# Lab Notebook: A Minibinder for a Bacterial Amidohydrolase-Family Protein

Phe23 was the most distinctive residue of this site: a large aromatic ring in a loop of the target, a bacterial amidohydrolase-family protein. Beside it ran a strand, Val26 to Leu30, preceded by the positively charged Lys25. Helical residues completed the surface, with Ile14 and Val19 offering grease, Arg13 and Arg22 positive charge, and Glu6 negative charge.

The binder was a 63-residue minibinder. Its first helix lay near Phe23, Ile14 and Val19, while its third strand, residues 49 to 57, paired with the target strand. Every structure and outcome here was computed, not measured in an experiment.

Target sequence: MGLGVETGSHALRILFGGVFDRFPKVKLVLGHMGEALPFLRWRYDSRFHAYPMGVSLERAPSAYFGPNIVITTSGVCSHPSLMGAIGEMGEEAVMFSIDYPYEDTDLAVEFIESAPMDEATRTNVCHDNAARLFGLPTLAEKEEN

Starting binder sequence: MKIEEDAFLVIQRMIDEPIKEAEVEWRDPDLPPREDGGVRLDLTRRPNGDIIIVMRPLPPLPQ

This is the structural model for those sequences.
């Protein structure tokens, strides 16, 4: 299992380095429910307001979560974590994924199928969010063909 | 001009530099950062101009 310390650190380096301002069409995808970063969004804004450290961003640090940082659920089969991440990221920025081979496939499927969300949200998280990101047909578009 | 190539190269150079002690609040001060950057990138370029970069942790270093 890969530890997420470097992954989260690099993502923050990219954000605070102004990459999303310079290259607004970049979509950075993070596994493991975003390496915990969505839950720190408020703290980043608070720290940046108090101590900008010479960093110049066009938007508050939290504003890049969703538009430029998107996440997958891989390796984190926790309903409170999923619902919190949706609240922080927006529904369209969260994608179901399995951390194969380190994660039990049946467990991950049961996790997403039993999540406390309506079917439109479940379709987005399980299929349509990734389809839109990668330019593939949504579920409805597939049914028309 | 190939903007999407510039974005990937910029990001690749950023992750090639080791994480420094002062850069992350959750870094364990008793564990050194990995010299190999600890991540890999997978790039997809979309016709609409989106540049999708999947960042994955590398497996643990062998003993």
């Amino acid at each position: 299992m890969g530890l997420g310390v470097e992954t989260g650190s690099h993502a923050l380096r990219i954000l605070f380095g102004g990459v999303f301002d310079r290259f607004p069409k970049v979509k950075l995808v993070l596994g493991h429910m975003g390496e915990a970063l969505p839950f720190l969004r408020w703290r980043y804004d608070s720290r940046f307001h108090a101590y900008p450290m010479g960093v110049s961003l066009e938007r508050a640090p939290s504003a890049y979560f969703g538009p430029n940082i998107v996440i997958t659920t891989s390796g984190v089969c926790s309903h409170p974590s999923l619902m919190g991440a949706i609240g922080e990221m927006g529904e369209e920025a969260v994608m179901f994924s399995i951390d194969y081979p380190y994660e039990d496939t049946d467990l991950a499927v049961e996790f997403i199928e039993s999540a406390p969300m309506d079917e439109a949200t479940r379709t987005n998280v399980c299929h349509d969010n990734a389809a839109r990101l990668f330019g593939l047909p949504t579920l409805a578009e597939k049914e028309e063909n | 001009m190939k903007i999407e190539e510039d974005a990937f190269l910029v990001i690749q150079r950023m992750i090639d530099e080791p994480i420094k002690e002062a850069e992350v609040e959750w870094r364990d001060p008793d564990l050194p950062p990995r010299e190999d950057g600890g991540v890999r990138l997978d790039l997809t370029r979309r016709p609409n101009g989106d540049i999708i970069i999947v960042m994955r942790p590398l497996p643990p270093l062998p003993q």

Each round altered the baseline, meaning the best design so far. At first, that was the starting binder.

## Round 1: Gly37His + Gly49Tyr + Pro60Val

Two glycines and a proline were replaced by larger side chains. The trio was computed to be strongly unfavorable, so the starting binder remained the baseline. Gly37, in a loop, had made a backbone hydrogen bond to the target's His10; Gly49 only grazed Lys25, and Pro60 had no steady contact. The model did not settle on a reliable arrangement for the new complex, so its contacts explain little. Bulk replacing glycine may have strained the binder's loop or strand.

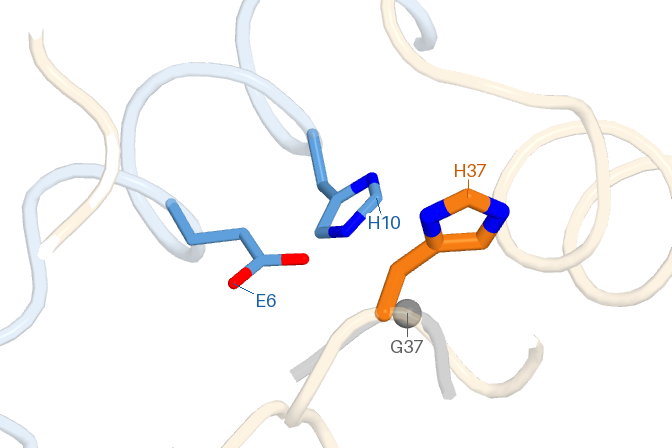
The Gly37His substitution near target residues Glu6 and His10, with the old side chain gray, the new one orange and the target's residues blue. Throughout, dashed lines are the polar contacts of just the one model drawn; a bond that most other predictions lack is treated as absent in the text.

## Round 2: Ala7Leu + Asp42Phe

One substitution enlarged a helix residue; the other put an aromatic ring on the second strand. Together they made a far better predicted binder, which became the baseline. Ala7 had touched the target's Phe23, whereas Leu7 packed against Ile14 and Val19. Residue 42 had no steady target contact before or after. The whole binder shifted: Ile3 gained Arg13 and Ile14, Glu4 gained Gly17, and Ile11 exchanged Ile14 and Val19 for Phe23. Leucine's larger greasy surface probably suited Ile14 and Val19, but the two substitutions were not separated.

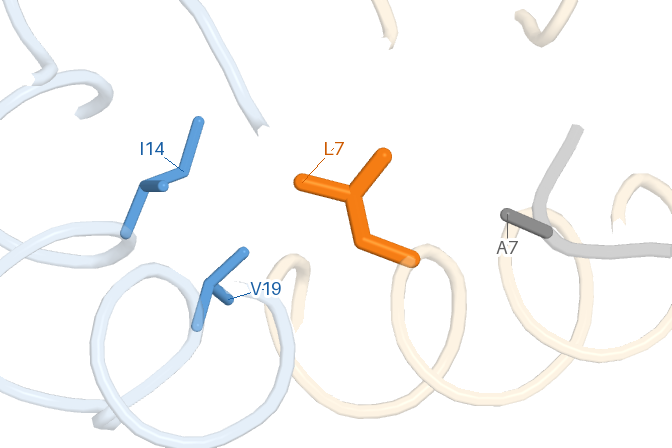
The Ala7Leu substitution near target residues Ile14 and Val19, with the old binder laid onto the new pose.

## Round 3: Gln12Asp + Met55Ile

A helix residue gained negative charge, and a strand methionine became a branched isoleucine. The modelled interaction was essentially unchanged, and the baseline stayed. Asp12 formed a salt bridge with the target's Arg22 and still touched Phe23. Ile55 kept Thr7, Leu28 and Leu30 but lost His10, and the binder's Arg46 lost one of its hydrogen bonds, to the backbone of Arg132. The new salt bridge may have been offset by these losses.

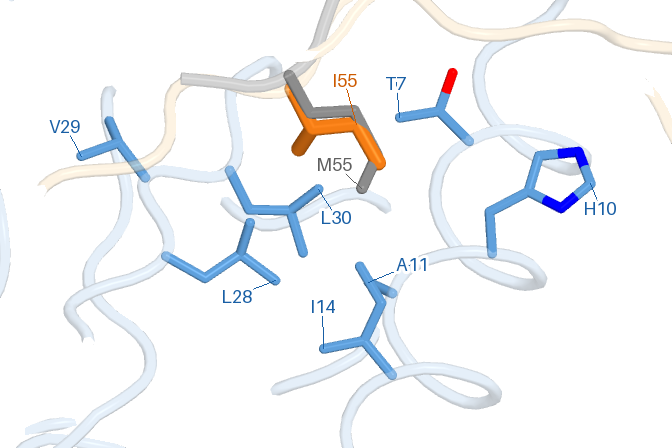
The Met55Ile substitution near target residues Thr7, His10, Ala11, Ile14, Leu28, Val29 and Leu30.

## Round 4: Glu4Lys + Ile15Asn + Pro57Arg

The first helix received a charge reversal and a polar residue, and the third strand received an arginine. This combination was predicted to bind more weakly and was not carried forward. Arg57 gained a salt bridge with the target's Glu6, and Lys4 still packed on Gly17. Asn15, however, only grazed Phe23, where Ile15 had packed against it. Swapping grease for a polar group beside an aromatic ring is a plausible cost.

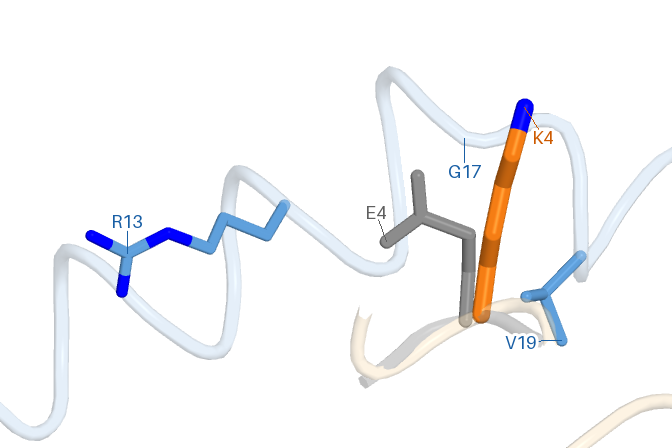
The Glu4Lys substitution near target residues Arg13, Gly17 and Val19.

## Round 5: Ile3Thr + Glu4Asp + Ile11Tyr

All three substitutions fell on the first helix. The result was a poorer predicted binder, and the baseline held. Asp4 formed a salt bridge with the target's Arg13, while Tyr11 hydrogen-bonded to His10 and packed on Ile14 and Val19. Against that, Thr3 lost Ile3's contacts with Arg13 and Ile14, and residue 11 no longer packed on Phe23. The new polar contacts perhaps did not repay the lost greasy ones.

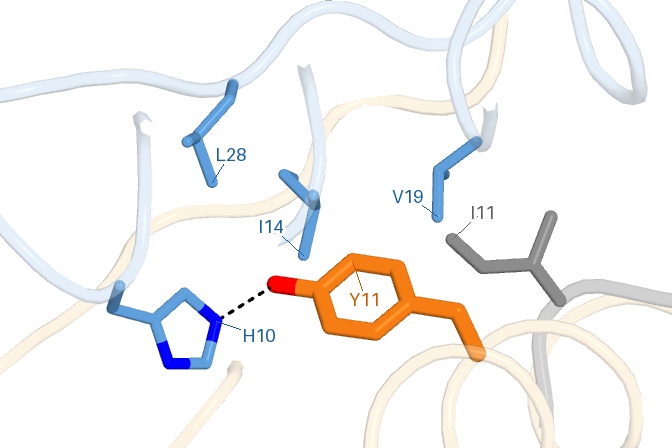
The Ile11Tyr substitution near target residues His10, Ile14, Val19 and Leu28, with the old binder laid onto the new pose.

## Round 6: Ile11Pro + Gln12Arg + Ile53Val

Proline and arginine entered the middle of the first helix, and a strand isoleucine was trimmed to valine. The modelled interaction became far weaker, leaving the baseline in place. Pro11 had no steady contact, Arg12 sat near the like-charged Arg22, and Val53 kept its backbone pairing with Lys27 and Val29 but lost Val26. Proline commonly disrupts helices, which may be why Ile3 also lost its contacts.

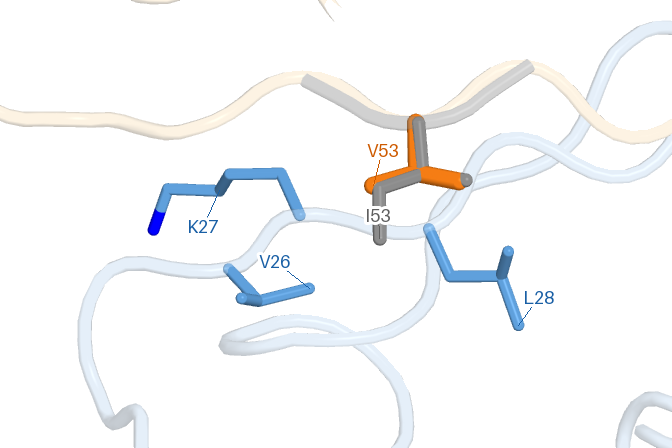
The Ile53Val substitution near target residues Val26, Lys27 and Leu28.

## Round 7: Asn48Phe + Pro57Arg

A loop asparagine became aromatic, and Arg57 was tried again in different company. The pair was computed to be unfavorable; the baseline did not change. Phe48 preserved the backbone hydrogen bond to the target's Lys25, yet neighboring Asp50 lost its salt bridge with that lysine and Ile51 lost a backbone pairing there. This time Arg57 merely grazed Gly2, Glu6 and Thr7. The weakened hold on Lys25 may account for the result.

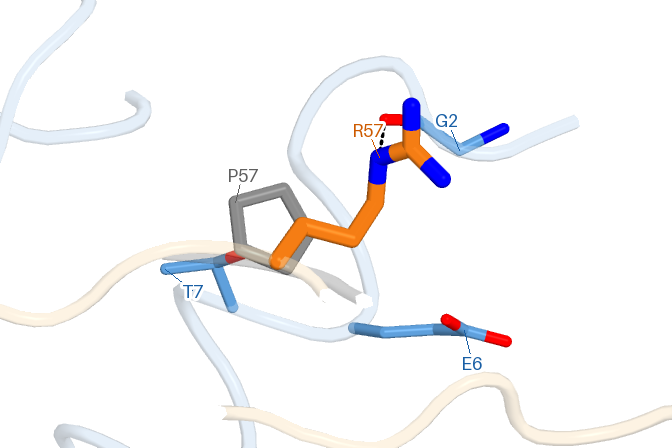
The Pro57Arg substitution near target residues Gly2, Glu6 and Thr7.

## Round 8: Ile3Phe + Ile11Gln + Ile51Phe

Two isoleucines became phenylalanines, and a third became a polar glutamine. The triple substitution gave a poorer predicted binder and was set aside. Phe3 added His10 to its contacts, and Phe51 packed on Phe23 and Val26. But residue 51 lost its backbone pairing with Lys25, and Gln12 and Ile15 both came away from Phe23. More aromatic surface apparently did not make up for the disturbed pairing and helix packing.

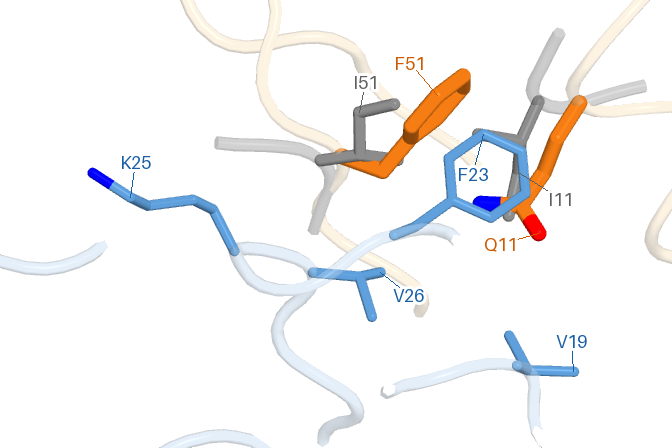
The Ile51Phe and Ile11Gln substitutions near target residues Val19, Phe23, Lys25 and Val26.

## Round 9: Arg46Trp + Gly49Glu + Met55Leu

These substitutions spanned the second and third strands. Their combination was predicted to bind more weakly, so the baseline was retained. Arg46 had used its side chain to hydrogen-bond to the backbone of the target's Arg132 and Leu133; Trp46 kept only packing on Phe134. Leu55 gained Ala11 but lost His10, Leu30 and the pairing with Val29. Losing arginine's hydrogen bonds probably hurt, although Leu55's losses could have contributed.

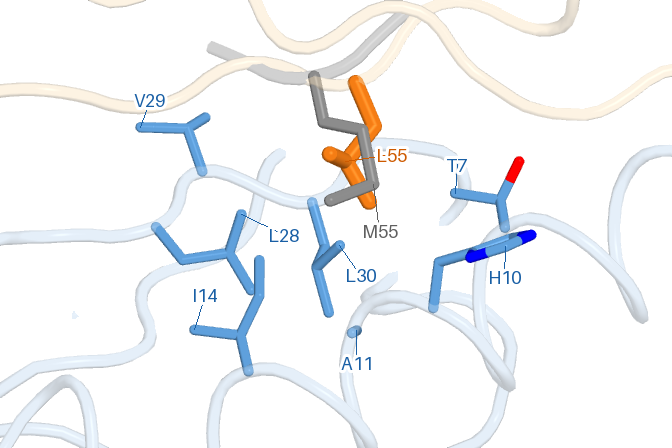
The Met55Leu substitution near target residues Thr7, His10, Ala11, Ile14, Leu28, Val29 and Leu30.

## Round 10: Asn48Asp + Ile51Trp + Met55Leu

Leu55 returned, now beside a charged loop residue and a bulky strand residue. The modelled interaction was much weaker, and the baseline stood. Asp48 lost the backbone bond to Lys25, and Trp51 kept its pairing with Lys27 but not Lys25. Leu55 this time retained the Val29 pairing and packed on Ile14 and Leu30. The likely problem was therefore the lost backbone pairing near Lys25, where a large tryptophan may fit poorly.

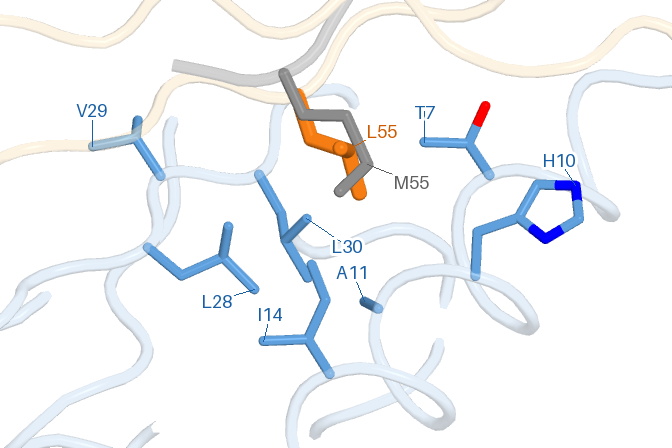
The Met55Leu substitution near target residues Thr7, His10, Ala11, Ile14, Leu28, Val29 and Leu30.

## Round 11: Asp6Leu + Leu31Arg + Asp36Thr

One helix residue and two loop residues changed character. The set was a better predicted binder and became the new baseline. Positions 6 and 31 had no steady target contact before or after. Asp36 had sat near the target's Glu6, also negative; Thr36 only grazed it. Pro57 gained His32, though Asp50 lost its salt bridge with Lys25. Relief of the charge repulsion at Glu6 is a reasonable explanation, but the effects of the other two remain unresolved.

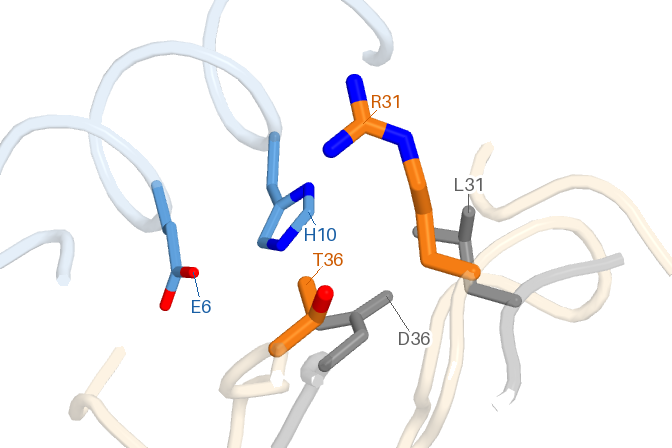
The Asp36Thr and Leu31Arg substitutions near target residues Glu6 and His10.

## Round 12: Ile11Met + Asp50Glu

Both substitutions were conservative: one greasy residue for another, one acid for another. The computed outcome was about level with the baseline, which was kept. Met11 packed on the target's Phe23 and added Val26, while Glu50 packed on Lys25. Leu7 lost Val19, and Met55 lost His10. Preserved side-chain character fits the flat result.

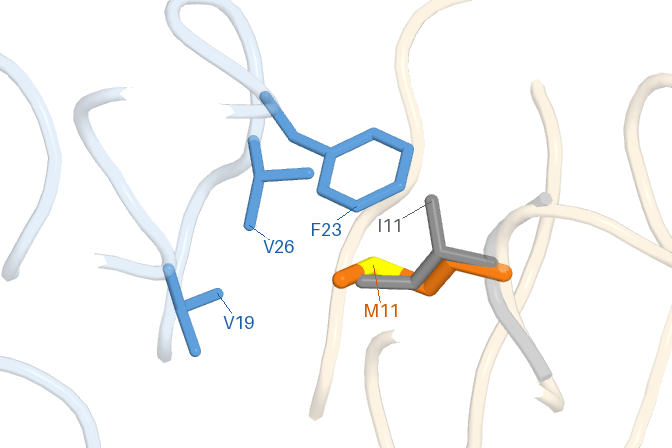
The Ile11Met substitution near target residues Val19, Phe23 and Val26.

## Round 13: Ile3Val + Ile11Arg

A small trim was paired with a new positive charge on the first helix. Together they were computed to be strongly unfavorable and were dropped. Val3 moved from Arg13 and Ile14 to Gly17 and Val19. Arg11 lost Phe23 and lay near the target's Arg22, so like-charge repulsion is a likely contributor.

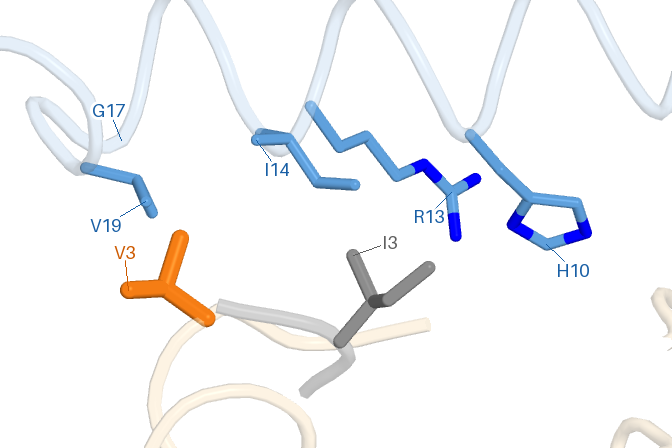
The Ile3Val substitution near target residues His10, Arg13, Ile14, Gly17 and Val19.

## Round 14: Ile3Tyr + Asp28Trp + Arg46Thr

Two aromatics came in, and an arginine was shortened to threonine. This was a far poorer predicted binder, and the baseline remained. Trp28 packed on Ser9, His10 and Arg13 and hydrogen-bonded to His10, but Asp28's salt bridge with Arg13 was gone. Thr46 kept Phe134 without the hydrogen bonds to Arg132 and Leu133. Loss of these polar and charged links may have outweighed the added aromatic contact.

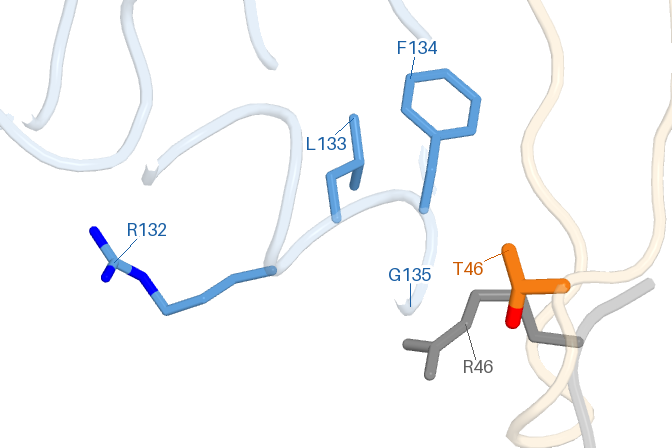
The Arg46Thr substitution near target residues Arg132, Leu133, Phe134 and Gly135.

## Round 15: Val39Ser + Ile51Thr + Val54Tyr

Three strand residues changed, two of them to small polar ones. Predicted binding was roughly the same, and the baseline was not replaced. Thr51 kept both backbone pairings, with Lys25 and Lys27. Ser39 exchanged packing on His10 for a hydrogen bond to it, and Asp50 regained its salt bridge with Lys25. Gly37 and Met55 each lost a backbone bond, so gains and losses may have balanced.

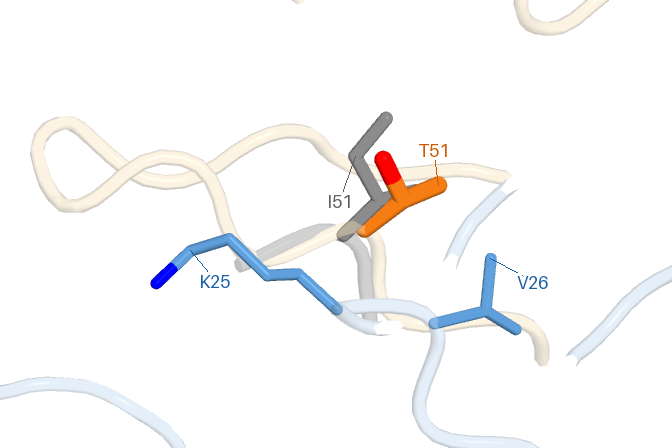
The Ile51Thr substitution near target residues Lys25 and Val26.

## Round 16: Glu35Asp + Ile51Lys

An acid was shortened in a loop, and a lysine entered the pairing strand. The modelled interaction got weaker, and the baseline was unchanged. Asp35 grazed the target's Glu6 just as Glu35 had. Lys51 kept its pairing with Lys27 but lost the one with Lys25, and Met55 lost His10. A positive side chain is probably unwelcome so near Lys25.

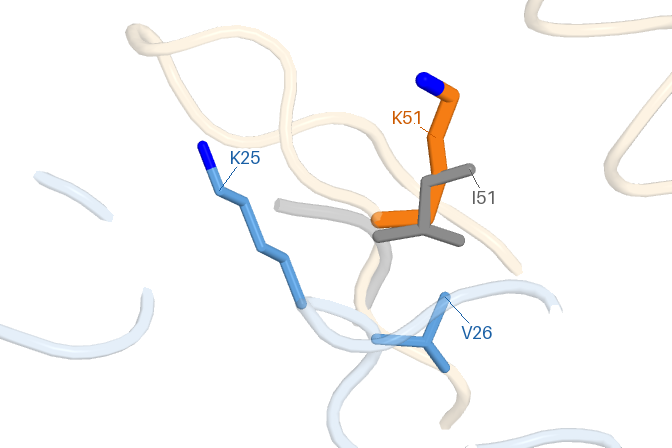
The Ile51Lys substitution near target residues Lys25 and Val26.

## The final design

The best design was the one from Round 11, carrying Ala7Leu, Asp42Phe, Asp6Leu, Leu31Arg and Asp36Thr. It was predicted to bind far more tightly than the starting binder.

Final binder sequence: MKIEELLFLVIQRMIDEPIKEAEVEWRDPDRPPRETGGVRLFLTRRPNGDIIIVMRPLPPLPQ

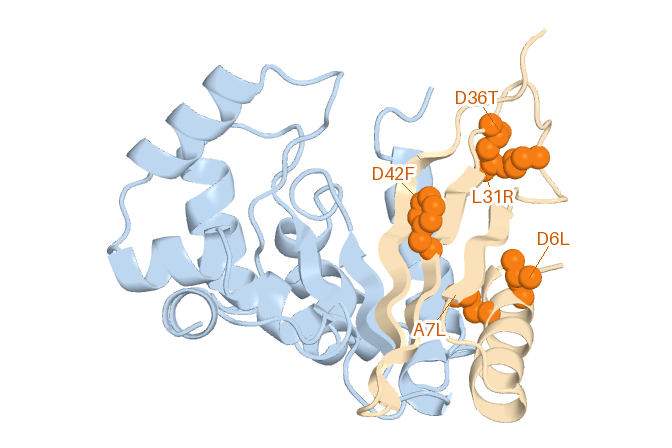
The whole final complex, with the target pale blue, the binder pale orange, and the side chains that differ from the start shown as orange spheres.

## What this target wants from a binder

The predictions favored a greasy first helix. Leu7 against Ile14 and Val19 arrived with the largest gain, though alongside Asp42Phe. Ile3 was best left alone: threonine, phenylalanine, valine and tyrosine all appeared in weaker combinations. At position 11, facing Phe23, isoleucine or methionine served, while tyrosine, proline, glutamine and arginine came with losses. Added positive charge near Arg22 looked risky, and a salt bridge to it from Asp12 brought no net gain.

On the third strand, backbone pairing with Lys25 through Val29 mattered most. Position 51 tolerated isoleucine or threonine; phenylalanine, tryptophan and lysine each lost the Lys25 pairing in weaker designs. At position 55, methionine or isoleucine looked safer than leucine, though leucine was never tested alone.

Elsewhere, the predictions favored keeping Arg46 for its hydrogen bonds to the backbone of Arg132 and Leu133, Asp28 for Arg13, and Gly37 in its loop. Negative charge close to Glu6 was best avoided, yet Arg57 placed nearby did not help in either combination. Because substitutions were always grouped, these remain working preferences, not isolated effects.